# Designing a minibinder against Eurotiales profilin

The target was profilin from Eurotiales.

Target sequence: MAWDGYINQNILKEGYIDKAILIDQTGQSVWGKSAGIDLTPAEMNKIAFAFNNATTAQQEGITVGGTKYFFNKIDELDNIPVLHCAKGKEGIIAAKCSQSILVSHYPETTPPGRAIDFIQNQATHLIKNNL

Starting binder sequence: GEEEAEEVARLEGQNLSDEERIIEYMKIAKKLLPPEEYIELGAEVMFGSVNNPKSEEEEAEVNARQLAFVKEVVREKIAERAQ

Backbone model:
Amino acid sequence: MAWDGYINQNILKEGYIDKAILIDQTGQSVWGKSAGIDLTPAEMNKIAFAFNNATTAQQEGITVGGTKYFFNKIDELDNIPVLHCAKGKEGIIAAKCSQSILVSHYPETTPPGRAIDFIQNQATHLIKNNL
Amino acid sequence: GEEEAEEVARLEGQNLSDEERIIEYMKIAKKLLPPEEYIELGAEVMFGSVNNPKSEEEEAEVNARQLAFVKEVVREKIAERAQ
Repeated sequence: MAWDGYINQNILKEGYIDKAILIDQTGQSVWGKSAGIDLTPAEMNKIAFAFNNATTAQQEGITVGGTKYFFNKIDELDNIPVLHCAKGKEGIIAAKCSQSILVSHYPETTPPGRAIDFIQNQATHLIKNNL
Repeated sequence: GEEEAEEVARLEGQNLSDEERIIEYMKIAKKLLPPEEYIELGAEVMFGSVNNPKSEEEEAEVNARQLAFVKEVVREKIAERAQ
């Protein structure tokens, strides 16, 4: 559960993100997670696939823990693909790293642009370690 | 194995920063380790990380510590395969 410690100390500690889960880049396994978030195999696969072909995510959104979030965009921010899906004022920011995808949830109190910038920055640290 | 040992030798002959060396050693580690061990190595490296260092000195100290750790893992695995 060492990845759970990383997530709690680095992803959640700043208060922009209230729950997160780190999965392998193909969407087949979980490296670690915070409390309050889970992904089924189907949910993981759909998130991972969105980075290869966004059509289904664009049409249907993604599901995280049974909750649907509607597609907003995938942008490459300094060569890091970042998926943003929203449900009202809350949402999901996922960043594709070298071997992993950092999937995060931001609460209503976090402006989406701040969450995107924060997660993109955290992804650079994973990428710098070939993760 | 022998290929990874040659890769380490080439890497050590290059003029790289500690940060650049960490990523290259992590690539070598990925080749040497089973997937589950690589994932655990990643967790140990990132757990000691300071993602927003307060100074260049703090960043350098973190990079040096992480580099030393990954080097040890790679060297140990190369030695194990040589048995």

All structures and outcomes described here came from computer prediction, and binding was never measured.

## The binder's helices 2 and 4

The first variant changed lysine 27 to serine in helix 2, where the lysine lay against the target's Asn130. It was inferior by the score to the reference, the best design so far. Ser27 only grazed Asn130, probably being too short to reach it properly, although the binder's Ile22 gained contact with profilin's Asn129.

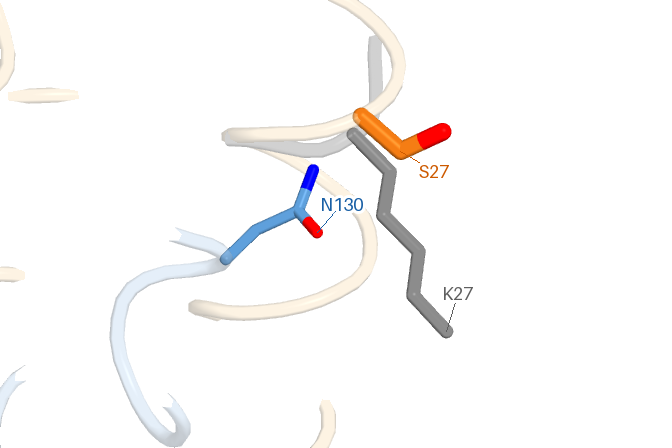
Lysine 27 to serine beside Asn130, with the old side chain gray, the new one orange and the target blue. In every panel, a dashed line is a polar contact in that particular model; the description keeps to bonds found in a majority of the models.

The edit of glutamate 56 to proline fell in helix 4, at a residue with no lasting target contact. The score was essentially unchanged, and the reference stayed. Pro56 also remained clear of profilin.

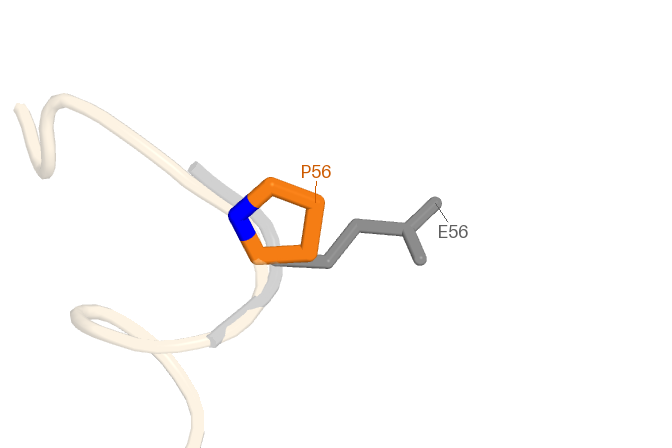
Glutamate 56 to proline, with no target residue near enough to show.

In helix 2, the change of methionine 26 to aspartate replaced a side chain that rested on the target's Asn129 and Leu131. A large predicted loss followed. The complex could not be modelled with confidence, plausibly because a short, charged group was a poor partner for the nonpolar Leu131.

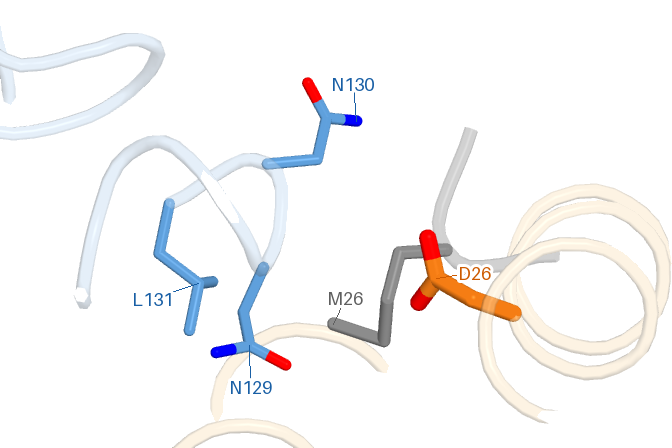
Methionine 26 to aspartate near the target's Asn129, Asn130 and Leu131.

Another variant changed methionine 26 to glycine, removing the side chain that met Asn129 and Leu131. This design was far inferior by the score. Gly26 merely brushed the target's Asn130, and the binder's Lys27 and Lys30 lost their contacts, though others formed with profilin's Lys128 and Asn129. Both edits at this position suggested a need for nonpolar bulk.

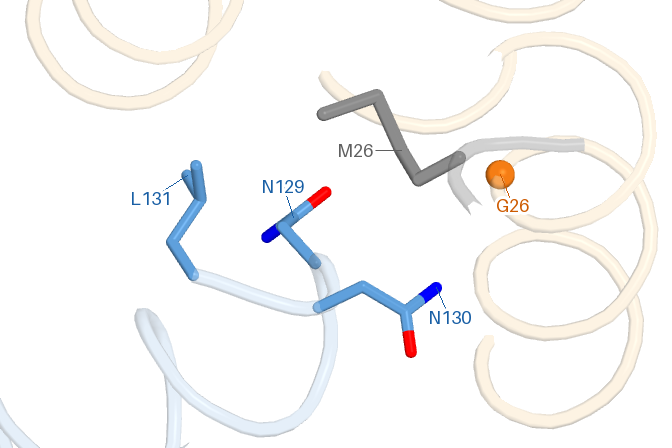
Methionine 26 to glycine near the target's Asn129, Asn130 and Leu131.

The edit of glutamate 19 to glutamine neutralized a helix 2 residue that packed against the target's Lys128 and formed a salt bridge with it. The variant scored level with the reference and was not adopted. Gln19 kept the packing and hydrogen-bonded to the lysine's backbone, which may have offset the lost charge pairing.

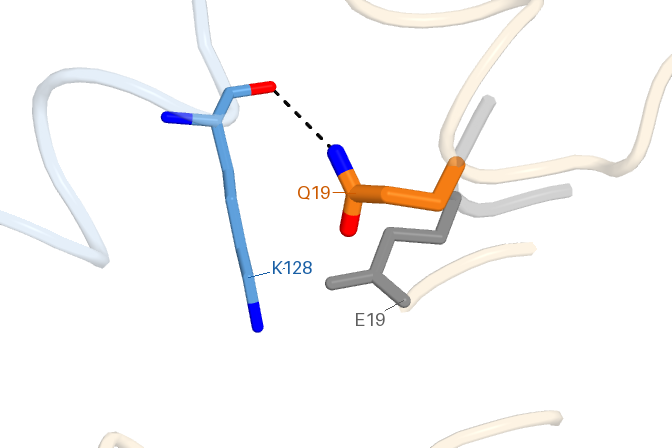
Glutamate 19 to glutamine beside the target's Lys128.

## Helices 2 and 3 and an outlying loop

In helix 3, the edit of alanine 43 to lysine altered a residue seated against the target's Ala2 and Trp3. The predicted loss was large. Lys43 still touched both, but the binder's Glu19 lost its hold on Lys128, and Met26 parted from the target's Asn129. A charge in this nonpolar patch may have shifted the binder.

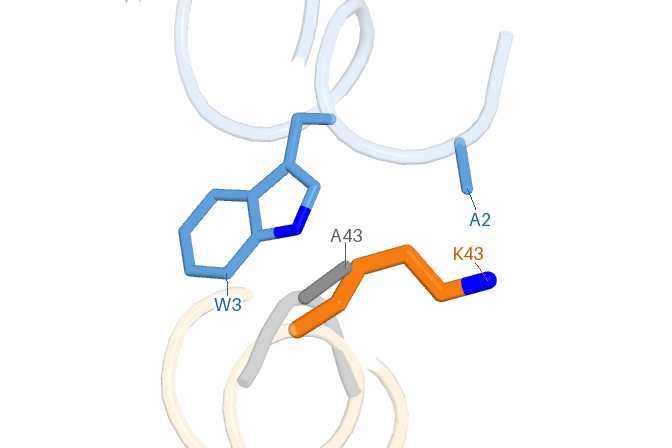
Alanine 43 to lysine against the target's Ala2 and Trp3.

The change of glutamine 14 to glutamate involved a binder loop residue with no stable contact to profilin. It brought neither a predicted gain nor a loss, and was set aside. The new side chain likewise found no partner on the target.

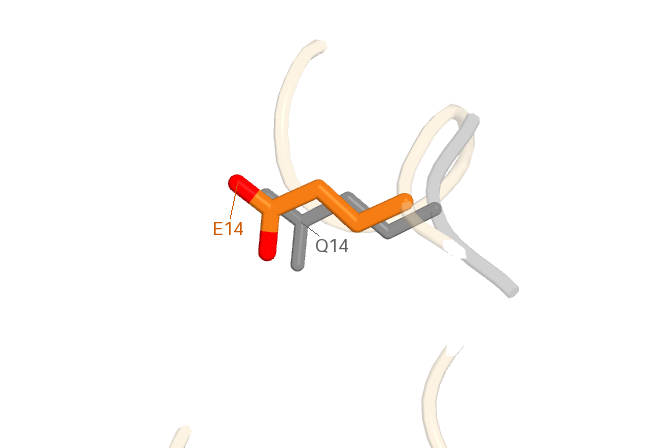
Glutamine 14 to glutamate, with no target residue close by.

The next variant changed alanine 43 to leucine, again at the contact with the target's Ala2 and Trp3. It was comparable to the reference, which remained in place. Leu43 also reached profilin's Tyr6, while some contacts elsewhere lapsed, including that of the binder's Met26 with Leu131. Since leucine was tolerated, lysine's charge seemed a likelier problem than bulk alone.

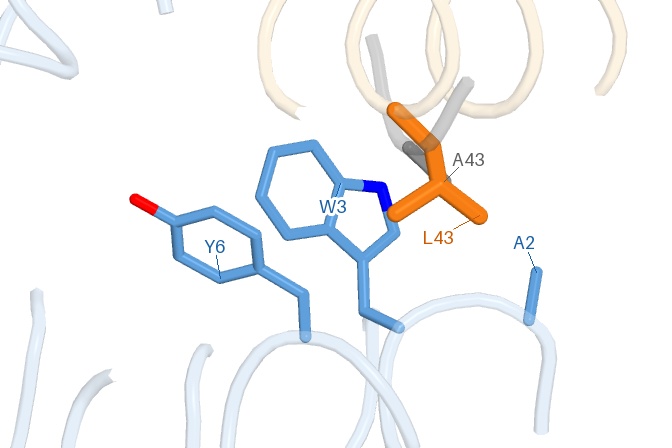
Alanine 43 to leucine among the target's Ala2, Trp3 and Tyr6.

In helix 2, the edit of isoleucine 23 to methionine replaced a residue lying on the target's Lys128 and Asn130. This variant was superior by the score and became the reference. Met23 packed steadily only on Lys128, so the contacts did not explain the gain. Its flexible, unbranched chain may have suited the helix or the lysine's hydrocarbon stem better.

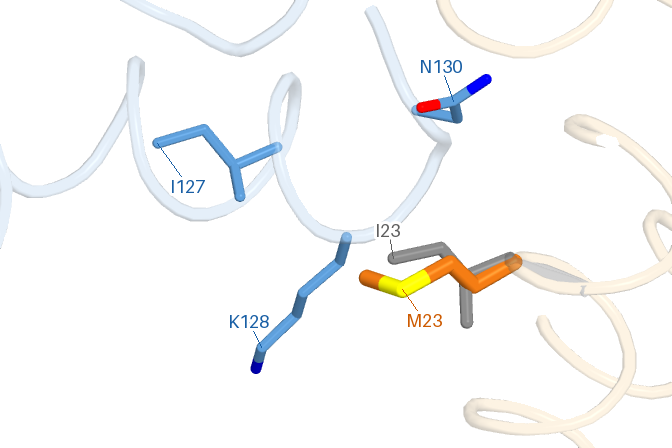
Isoleucine 23 to methionine near the target's Ile127, Lys128 and Asn130.

The edit of isoleucine 39 to valine shortened a helix 3 residue that leaned on the target's Trp31 and made a backbone hydrogen bond to Trp3. The score held steady, and the edit was not kept. Val39 preserved both interactions, so the extra carbon appeared dispensable.

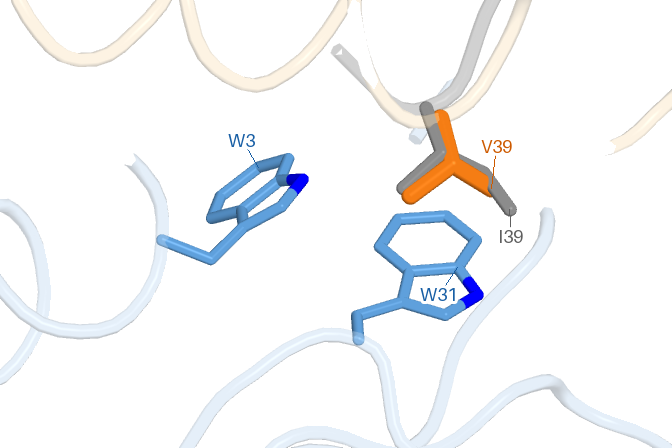
Isoleucine 39 to valine beside the target's Trp3 and Trp31.

The change of methionine 26 to arginine returned to the contact with the target's Asn129 and Leu131. The result was a large predicted loss. Arg26 packed on Asn129 and hydrogen-bonded to its backbone, but neither it nor the binder's Tyr38 now packed on Leu131, and the binder's Glu19 lost its salt bridge. Taken with aspartate and glycine, this suggested that the site needed nonpolar character as well as length.

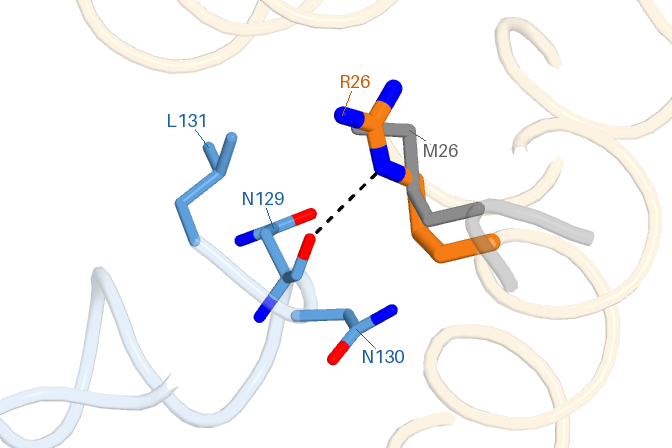
Methionine 26 to arginine near the target's Asn129, Asn130 and Leu131.

## Helix 3 and the loop that follows it

In the binder's loop, the edit of asparagine 51 to glycine altered a residue that hydrogen-bonded to the target's Gln122, packed on His125 and bonded to that histidine through its backbone. The variant was on a par with the reference, which was retained. Gly51 made only faint contacts, but the neighboring Asn52 gained a hydrogen bond to profilin's Glu14, perhaps compensating.

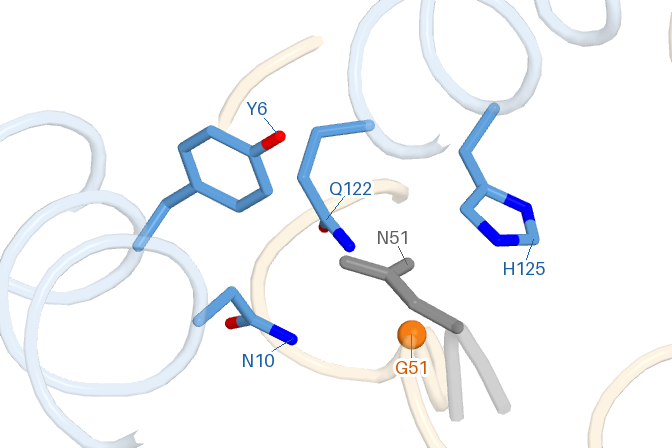
Asparagine 51 to glycine near the target's Tyr6, Asn10, Gln122 and His125.

Farther along, the change of proline 53 to glutamate affected a loop residue without a persistent target contact. The score was about the same, and proline stayed. Glu53 did not engage profilin either, although the binder's Met23 picked up contact with Asn130.

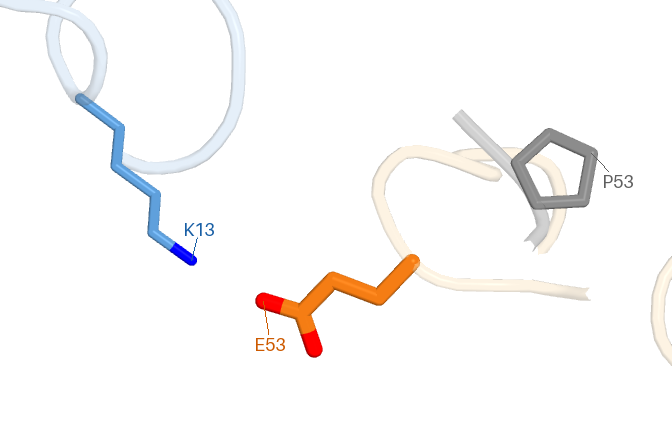
Proline 53 to glutamate near the target's Lys13, with the old binder superimposed on the new pose.

In helix 3, the edit of isoleucine 39 to methionine revisited the residue touching the target's Trp31 and bonded through its backbone to Trp3. No clear predicted gain or loss emerged, so isoleucine remained. Met39 kept those interactions and added packing on profilin's Ala2 and Trp3. As with valine, the site seemed indifferent to the exact nonpolar shape.

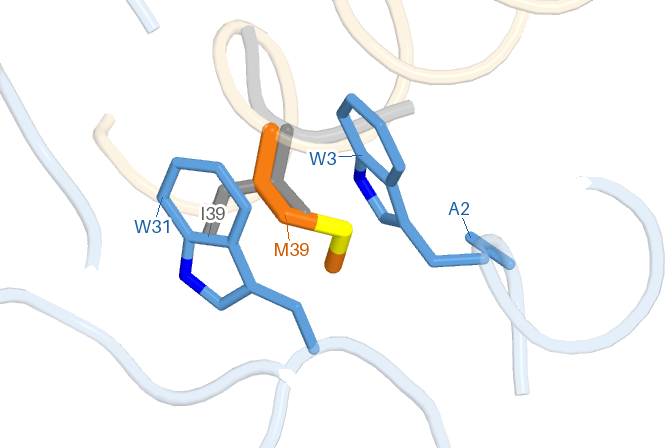
Isoleucine 39 to methionine among the target's Ala2, Trp3 and Trp31.

The edit of serine 49 to glutamate replaced a loop residue that only skimmed the target's Asn10. It gave a predicted gain, and the variant became the reference, carrying Met23 with it. Glu49 packed against profilin's Lys13 and formed a salt bridge, while the binder's Gly48 gained a backbone hydrogen bond to Gln9. A few contacts lapsed, including that of the binder's Lys27 with Asn130, but the longer, acidic side chain probably helped anchor the loop.

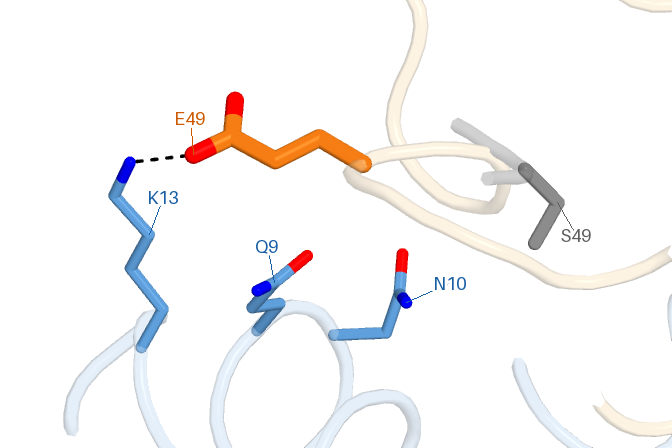
Serine 49 to glutamate near the target's Gln9, Asn10 and Lys13, with the old binder superimposed on the new pose.

Next door, the change of glycine 48 to serine altered a residue whose backbone hydrogen-bonded to the target's Gln9 and Asn10. Inferior by the score, this variant was discarded. Ser48 held no lasting contact, and the binder's Glu49 lost both its packing and its salt bridge with Lys13. Glycine can adopt backbone angles that other residues resist, and the loop may have needed that freedom.

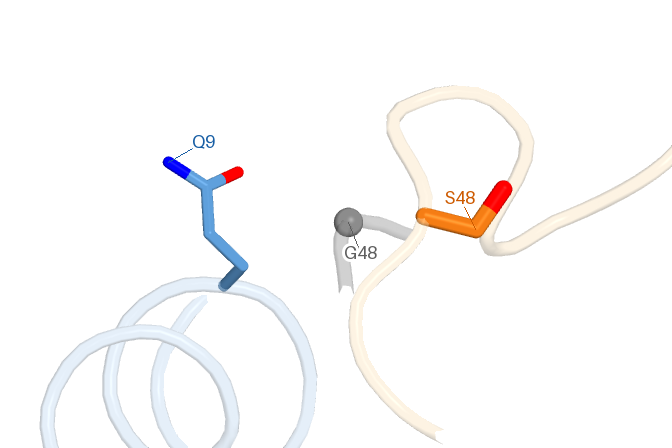
Glycine 48 to serine beside the target's Gln9.

## The assembled interface

The best design combined isoleucine 23 to methionine with serine 49 to glutamate. It was far superior to the starting binder by the score, and its interface was predicted with confidence.

Final binder sequence: GEEEAEEVARLEGQNLSDEERIMEYMKIAKKLLPPEEYIELGAEVMFGEVNNPKSEEEEAEVNARQLAFVKEVVREKIAERAQ

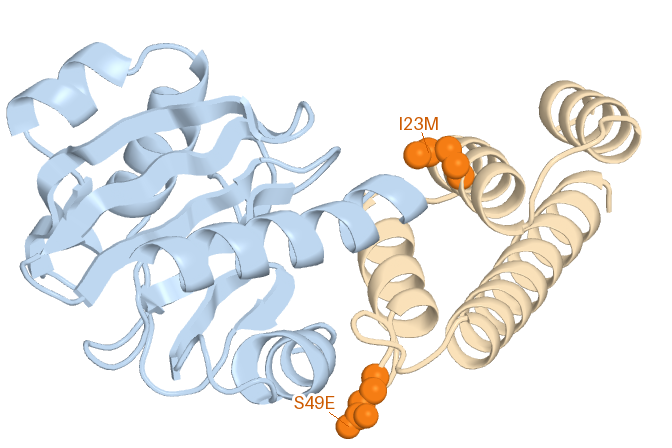
The final complex, with profilin pale blue, the binder pale orange and the side chains that differ from the start as orange spheres.

At profilin's C-terminal end, the predictions favored nonpolar packing against Leu131 and Asn129, supplied by the binder's Met26 with Tyr38 alongside. They preferred methionine to isoleucine at binder position 23, against Lys128, and accepted glutamate or glutamine at 19. Around the target's Ala2, Trp3 and Trp31, they allowed nonpolar residues of varied size at binder positions 39 and 43. The binder's Met46 spanned both regions, touching Trp3, Tyr6, His125 and Leu131, but was never varied.

In the binder's loop, the predictions favored glycine at 48, bonded to the target's Gln9 and Asn10, and glutamate at 49, paired with Lys13. The edits at binder positions 14, 51, 53 and 56 made little difference. The changes to avoid, by these predictions, were serine at 27 or 48 and, above all, lysine at 43 and a charged residue or glycine at 26.